A nanobody against a stress-response A/B barrel protein

The target is a bacterial stress-response A/B barrel domain-containing protein, or possibly one domain of it.

Target sequence: MLKHIVMWKLKEFAEGKTKAENALIMKESLERLVGIVPEIISLQVGINEKESDMAYDAVLISTFADAEALARYKVHPEHVKVSDYCKKIRESRTFVDFTE

Starting nanobody (VHH): QVQLVESGGGLVQPGGSLRLSCAASGFTFSEYEMNWVRQPPGKGLEWVSDIGSFGVFTTYADSVEGRFTIIRDNDKKMVYLQMTSLKTEDTAVYYCARGVYIYSGGLIRRILTYEGQGTQVTVSS

Computed backbone of the complex, before any changes:
């Protein structure tokens, strides 16, 4: 199974909303894809609870059958809507993909 | 006490339009995703649409996409369903429902909770 791990730093203000509000929107919009995008085996978004110079603001932890399933997820219309929103609110993004 | 009160249904010809309303009370409306579901005559519940708690994201069943629009007003605690290009297949009792997430064993499940009587939509020539 393939793990897709993503972390974001969010802008303090974007899309007419604060970082805290945008983090909740991001969490809700990604987690609701479960049951919409059949390729998702599991998906959870965590929001950072403790401020630190080294801390990111949010993390996606997701599982797919393989790289081909992840690729289909990335181009799914409902995921594309969320991804486009994430591009507008993020300051930076990093990821790790690995098989377990 | 949680309440959802649906209204705006009626008799309409194919190709017509209707706007359904759902008034919410007894919970923090802005914290919940809201849904429209319908029950056609003699059939089970069929999901129609949802809208995220901030009103930013919407999703529709394939059968209604392009014809129906879900809208929410968090200040008024209202959800609407704007229906256009109605077909006889759209005949049903329409309910609004809260989306509730259950997190268990690393899995997320969404269940819908219903509190209202629904509103009847009849599409007939």

The site is largely helical, bordered by loops and a strand. It combines nonpolar target side chains, including Leu24, Ile25 and Val82, with charged ones such as Glu28, Glu31 and Arg32. Numbering is sequential along each chain, with no antibody scheme applied.

Every change is made in the binder, and each mutant is built from and compared with the best design so far, the incumbent. All structures and effects come from computation, not experiment.

The first mutant is Ile51Tyr + Phe57Met. Binder Ile51 only grazes target Arg32, whereas Phe57 lies against target Ile25, Ser29, Lys81, Val82 and Tyr85. Assessed against the target, the mutant shows a large predicted loss in affinity. No reliable binding arrangement emerges. Methionine may cover the patch less well than a ring, or tyrosine may crowd its own loop; the pair cannot distinguish these causes.

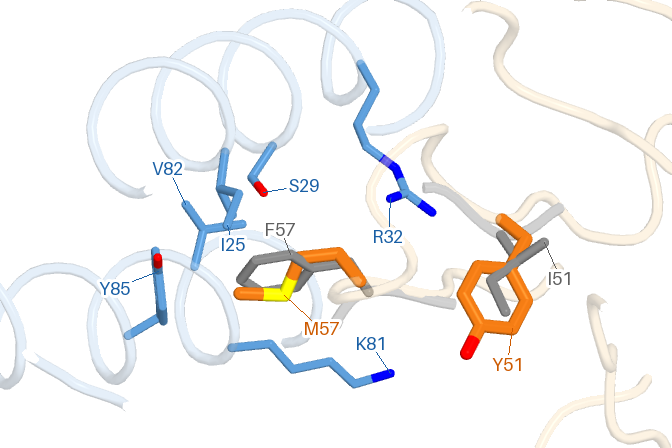
Ile51Tyr + Phe57Met near target Ile25, Arg32, Val82 and Tyr85, with old side chains gray, new ones orange and target residues blue. Dashes in these pictures mark polar contacts in a single prediction; some don't hold up in repeat predictions, and the text doesn't count them.

Glu33Lys + Asp50Arg reverses two binder charges. Both acids form salt bridges with target Arg32, and Glu33 also sits close to the like charge of target Glu28. The predicted result is much poorer binding. The complex cannot be modelled with confidence, plausibly because Arg32 would now face positive charges where it had negative partners.

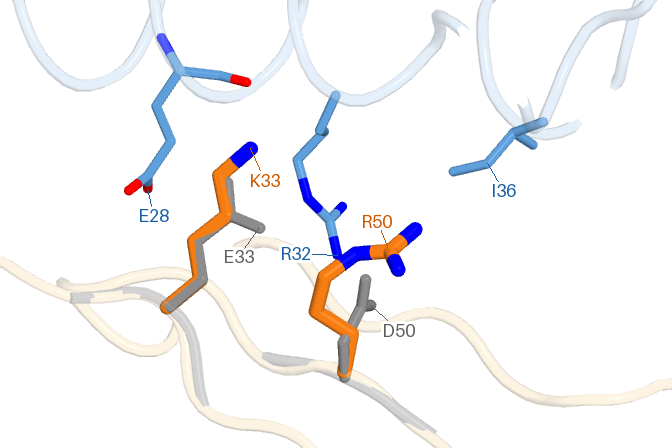
Glu33Lys + Asp50Arg, superposed on the incumbent's pose, with target Glu28, Arg32 and Ile36.

In Phe54Met + Tyr103Lys, two aromatic residues give way to flexible chains. Binder Phe54 rests on target Lys17, Glu21, Leu24 and Ile25, while Tyr103 lies against target Glu31 and hydrogen-bonds to it. With these swapped in, the nanobody is expected to bind far more weakly. Its placement is uncertain, and the loss of either ring could be responsible.

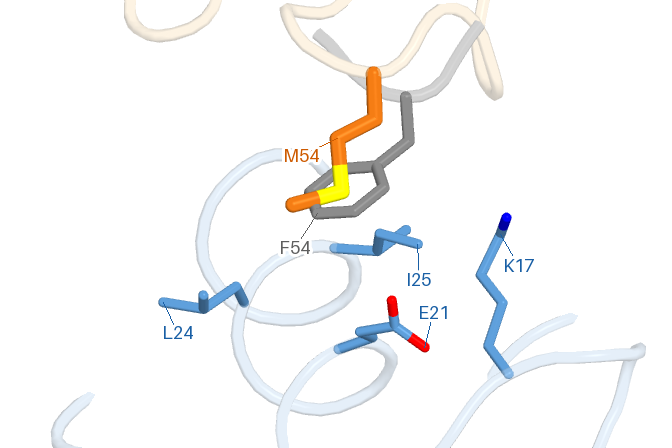
Phe54Met beside target Lys17, Glu21, Leu24 and Ile25.

Phe54Asn + Tyr103Phe alters the same contacts differently, putting a small amide at binder position 54 and removing only the hydroxyl at 103. The computed effect on binding is strongly negative. Again there is no dependable pose. Asparagine seems a poor match for target Leu24 and Ile25, and a phenylalanine side chain cannot hydrogen-bond to target Glu31, but their shares of the loss are unknown.

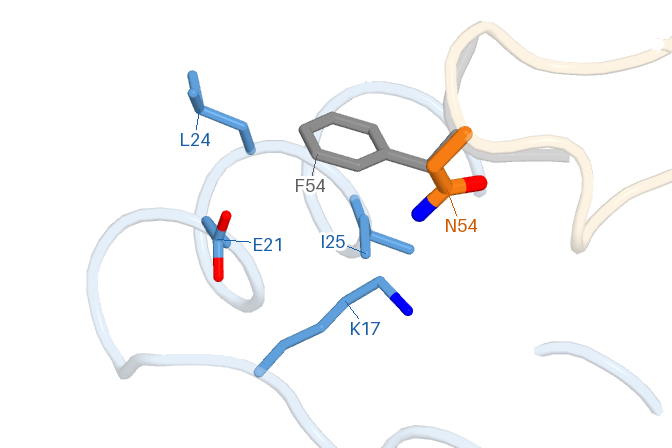
Phe54Asn, superposed on the incumbent's pose, with target Lys17, Glu21, Leu24 and Ile25.

Tyr103Asn, on its own, replaces the ring that meets target Glu31 with a short amide. This mutant shows a predicted gain in affinity and becomes the incumbent. Asn103 keeps the hydrogen bond to Glu31 while giving up the packing. Nearby, binder Gly106 forms a backbone-to-backbone hydrogen bond with target Leu43, binder Ile108 reaches target Val34, and the charge of binder Arg110 no longer lies close to that of target Arg32. The smaller residue probably lets the long third binding loop settle against the target's strand.

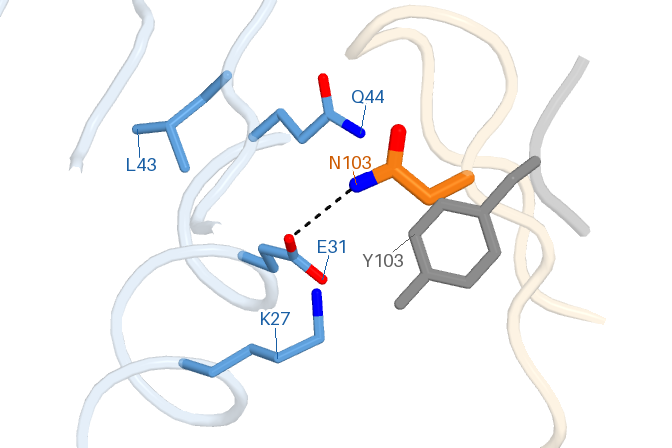
Tyr103Asn with target Lys27, Glu31, Leu43 and Gln44.

Phe57Met now appears alone, removing the ring that spans target Ile25, Ser29, Lys81, Val82 and Tyr85. The prediction is much poorer binding. Methionine retains a backbone hydrogen bond to target Arg32 but loses Ile25 and Lys81. The hydrogen bonds of binder Asn103 and Gly106 also disappear, as does the contact of binder Ile108 with target Glu31. The broad ring may therefore help position the whole interface.

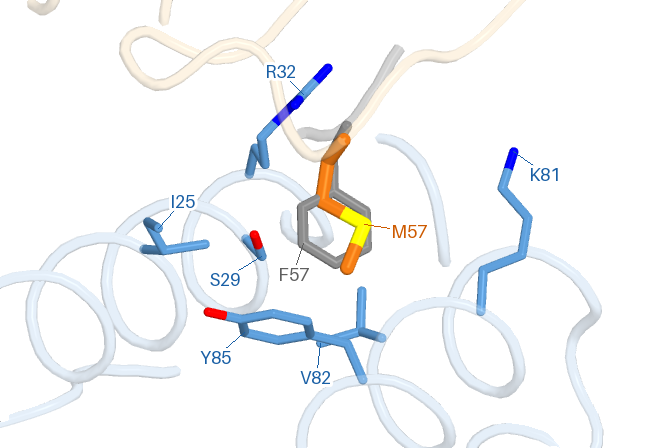
Phe57Met among target Ile25, Ser29, Arg32, Lys81, Val82 and Tyr85.

Asn103Arg offers target Glu31 a positive charge in place of a neutral hydrogen-bonding partner. With arginine in place, the nanobody is predicted to be a weaker binder. No salt bridge forms, and Arg103 hardly meets Glu31. The loop loses its contacts with target Leu43 and Val34, and binder Arg110 again brings its charge near target Arg32. Opposite charge apparently cannot compensate for a side chain too long to fit.

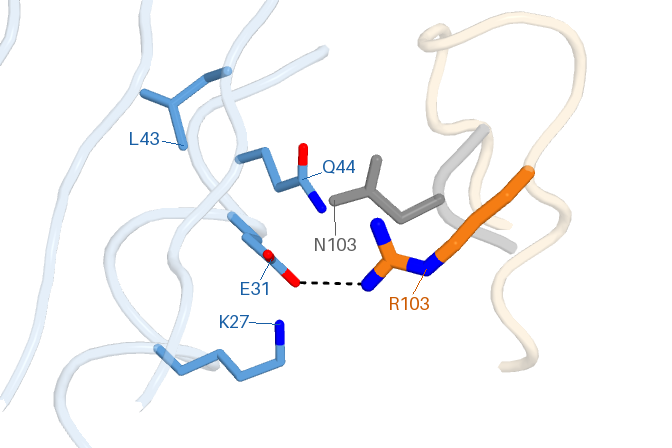
Asn103Arg with target Lys27, Glu31, Leu43 and Gln44.

Ile108Leu moves the branch point of a side chain that rests on target Glu31 and Val34. The modelled effect on binding is negative. Leucine keeps Glu31 but misses Val34, and binder Asn103 and Gly106 lose their hydrogen bonds to the target. Since the two residues are isomers, shape is the likely cause.

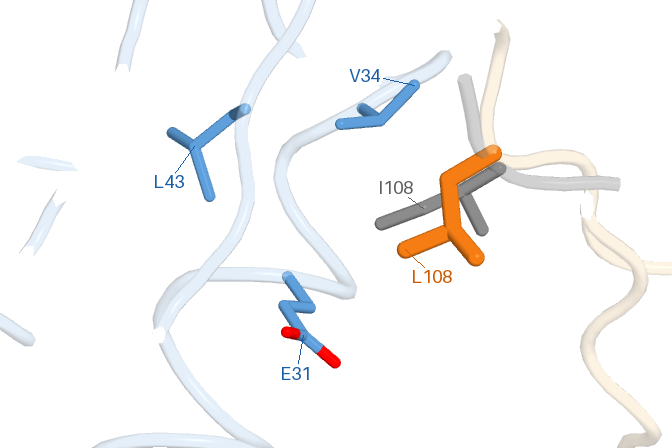
Ile108Leu beside target Glu31, Val34 and Leu43.

Arg110Tyr substitutes a neutral ring for the binder arginine that lies against target Arg32. The mutant shows a large computed loss in affinity and has no well-defined pose. Arginines can stack despite their like charges, and tyrosine may fail to reproduce such a fit.

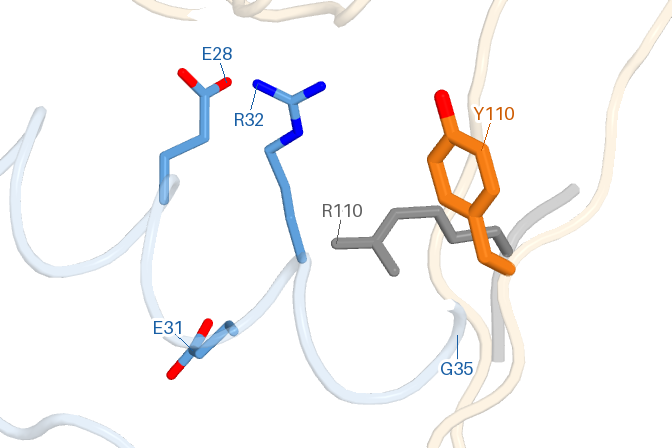
Arg110Tyr with target Glu28, Glu31, Arg32 and Gly35.

Arg110Glu gives the same neighbor of target Arg32 a negative charge. The predicted outcome is far poorer binding, with no trustworthy contacts to inspect. Target Glu28 and Glu31 might repel the new acid. Because neutral tyrosine also fares badly, however, the simpler inference is that arginine itself supplies useful packing or supports its loop.

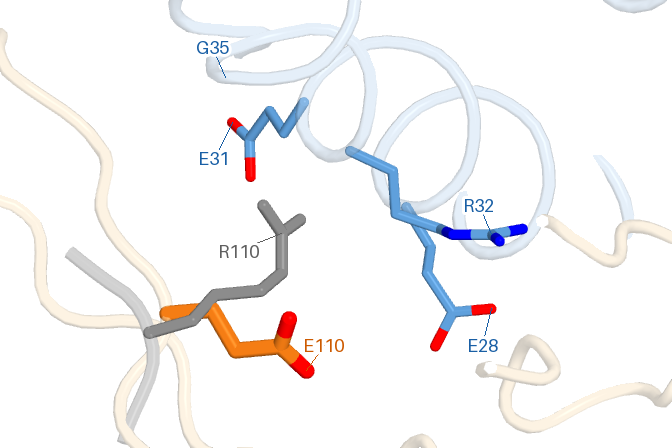
Arg110Glu with target Glu28, Glu31, Arg32 and Gly35.

Gly106Met adds a side chain where the binder's backbone hydrogen-bonds to that of target Leu43. The swap leaves a nanobody expected to bind more weakly. Methionine merely brushes target Ser42, and binder Asn103 loses its bond to target Glu31. Glycine's small size or backbone freedom probably suits this close approach to the strand.

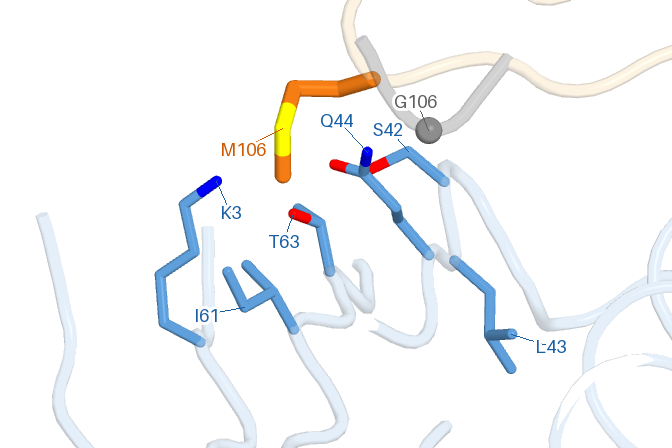
Gly106Met with target residues including Ser42, Leu43 and Gln44.

Phe54Tyr adds a hydroxyl to a ring that, in the incumbent, contacts target Glu21, Leu24 and Ile25. The predicted effect on binding is negative. Tyrosine stays on Leu24 and Ile25 but leaves Glu21. The hydroxyl finds no hydrogen-bonding partner on the target and may displace the ring.

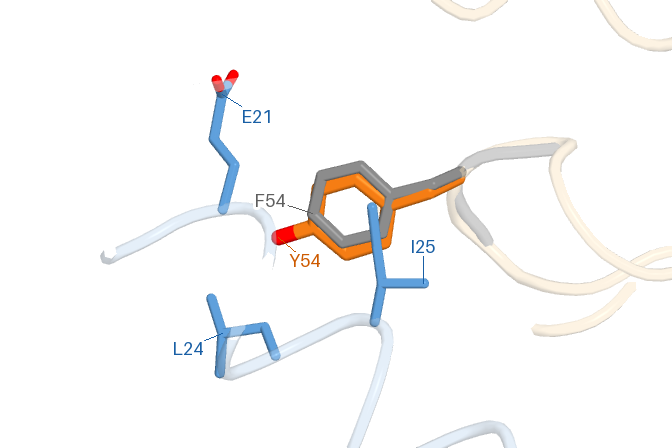
Phe54Tyr beside target Glu21, Leu24 and Ile25.

Gly52Glu + Val56Ile enlarges two binder residues. Gly52 is in marginal contact with target Glu28 and Arg32, and Val56 leans on target Ile25. The mutant shows a large predicted loss in affinity and cannot be placed reliably. Glutamate may lack room or be repelled by Glu28, although the bulkier isoleucine could also contribute.

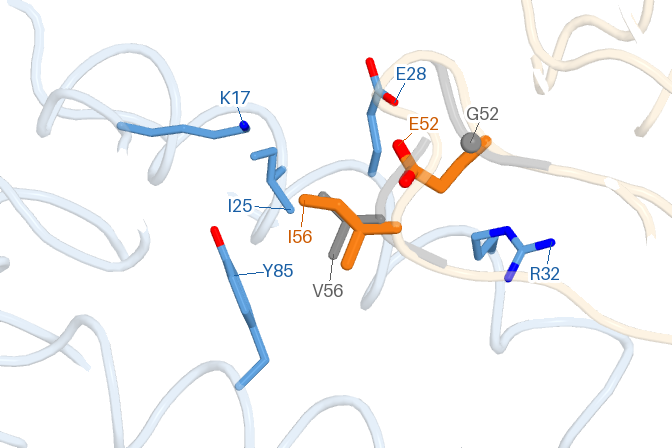
Gly52Glu + Val56Ile with target Lys17, Ile25, Glu28, Arg32 and Tyr85.

Gly105His + Arg110His changes a binder glycine that skims target Ser42 and Gln44, together with the arginine beside target Arg32. The computed result is much poorer binding. The nanobody shifts, leaving His105 faintly touching target Glu49 and His110 without a consistent partner. The hydrogen bonds to target Glu31 and Leu43 are lost. This fits the other replacements of Arg110, though added bulk at 105 may matter too.

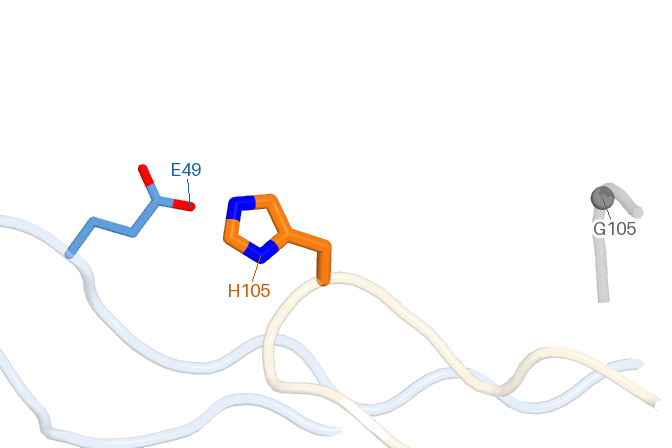
Gly105His and target Glu49, with the incumbent superposed on the mutant's pose.

Phe57Gly deletes the side chain that covers target Ile25, Ser29, Lys81, Val82 and Tyr85. With glycine here, the nanobody is predicted to be a far weaker binder. No convincing complex results, presumably because the patch is left uncovered and the loop becomes more flexible.

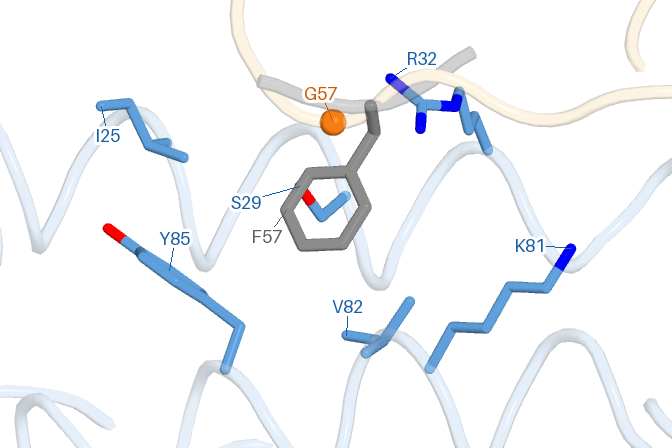
Phe57Gly among target Ile25, Ser29, Arg32, Lys81, Val82 and Tyr85.

Phe57Ile presents the same target patch with a branched aliphatic group. The expected effect on binding is strongly negative, and the pose is again unresolved. Taken with methionine and glycine, this suggests that hydrophobic character is insufficient without the reach and flat face of the ring.

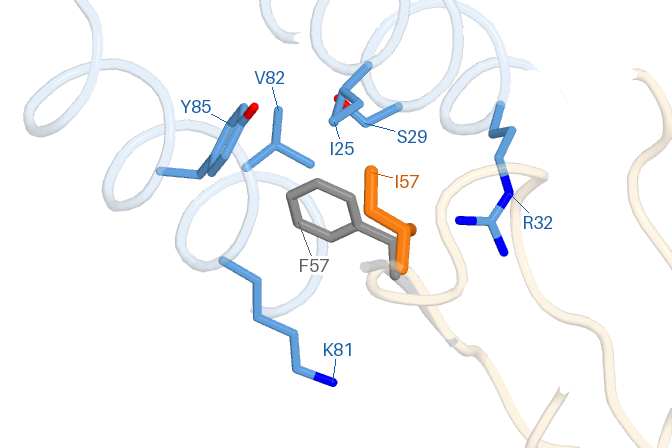
Phe57Ile, superposed on the incumbent's pose, with target residues including Ile25, Val82 and Tyr85.

Glu33Ile + Thr59His removes the binder acid that bridges to target Arg32 while pressing against target Glu28. It also replaces a threonine that scarcely reaches target Arg32, Ile36 and Glu78. The mutant shows a predicted gain in affinity, and both changes join Tyr103Asn in the incumbent. Ile33 contacts Glu28 without charge repulsion, His59 lies against Arg32 and hydrogen-bonds to it, and binder Phe54 regains target Lys17. Relief of repulsion and the histidine contact may outweigh the lost salt bridge, but neither change can be credited separately.

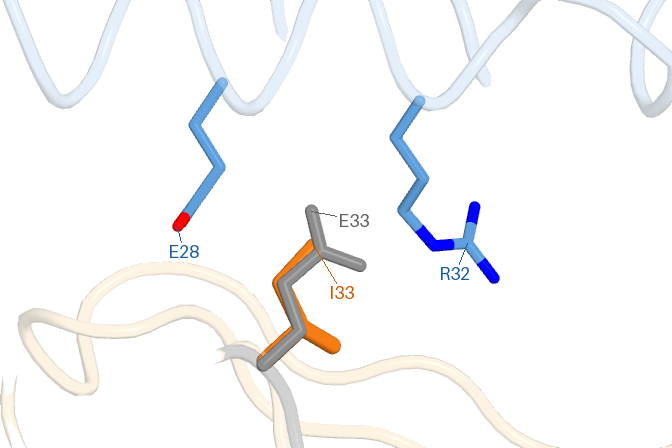
Glu33Ile beside target Glu28 and Arg32.

Thr58Gln lengthens a polar binder residue that has no persistent contact with the target. The prediction is improved binding, and the change is kept. Gln58 only grazes target Glu78. Binder His59 gains contact with target Ile36 but loses its hydrogen bond to target Arg32, while binder Asn103 comes to rest on target Gln44. An indirect adjustment is possible, but these contacts do not clearly explain the gain.

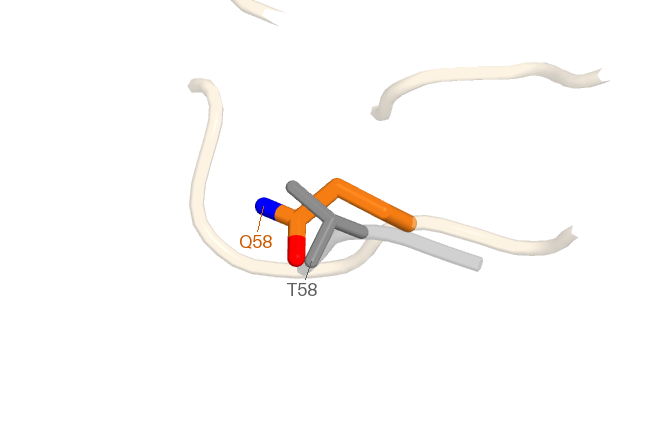
Thr58Gln, with no target residue near enough to be drawn.

The best design overall is Glu33Ile + Thr58Gln + Thr59His + Tyr103Asn. It is predicted to bind far better than the starting nanobody, and its interface is modelled with confidence.

Final sequence: QVQLVESGGGLVQPGGSLRLSCAASGFTFSEYIMNWVRQPPGKGLEWVSDIGSFGVFQHYADSVEGRFTIIRDNDKKMVYLQMTSLKTEDTAVYYCARGVYINSGGLIRRILTYEGQGTQVTVSS

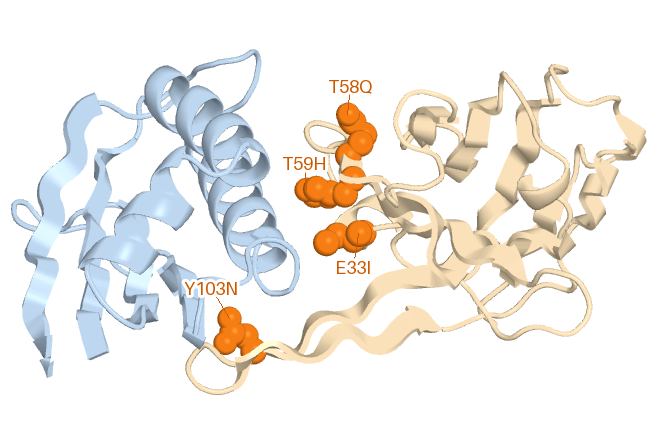
The whole final complex, with the target pale blue, the binder pale orange and the side chains that differ from the start as orange spheres.

Against this target, the predictions favor phenylalanine at binder position 57, spanning target Ile25, Val82 and Tyr85, and at 54, covering target Leu24 and Ile25. Around target Arg32, the favored binder supplies a salt bridge from Asp50 and packing from His59 and Tyr101. It sets uncharged Ile33 against target Glu28, a choice tested only alongside His59, and carries glutamine at 58. In the third loop, the predictions prefer a short amide at 103 to bond with target Glu31, glycine at 106 to meet the backbone of target Leu43, and isoleucine at 108 to reach target Val34.

They disfavor nonaromatic residues at binder position 57, a hydroxyl on the ring at 54, long side chains at 103 or 106, and paired positive charges at 33 and 50. They also favor leaving binder Arg110 alone: although its charge lies near target Arg32 in the final model, every mutant that replaces it is predicted to bind far more weakly.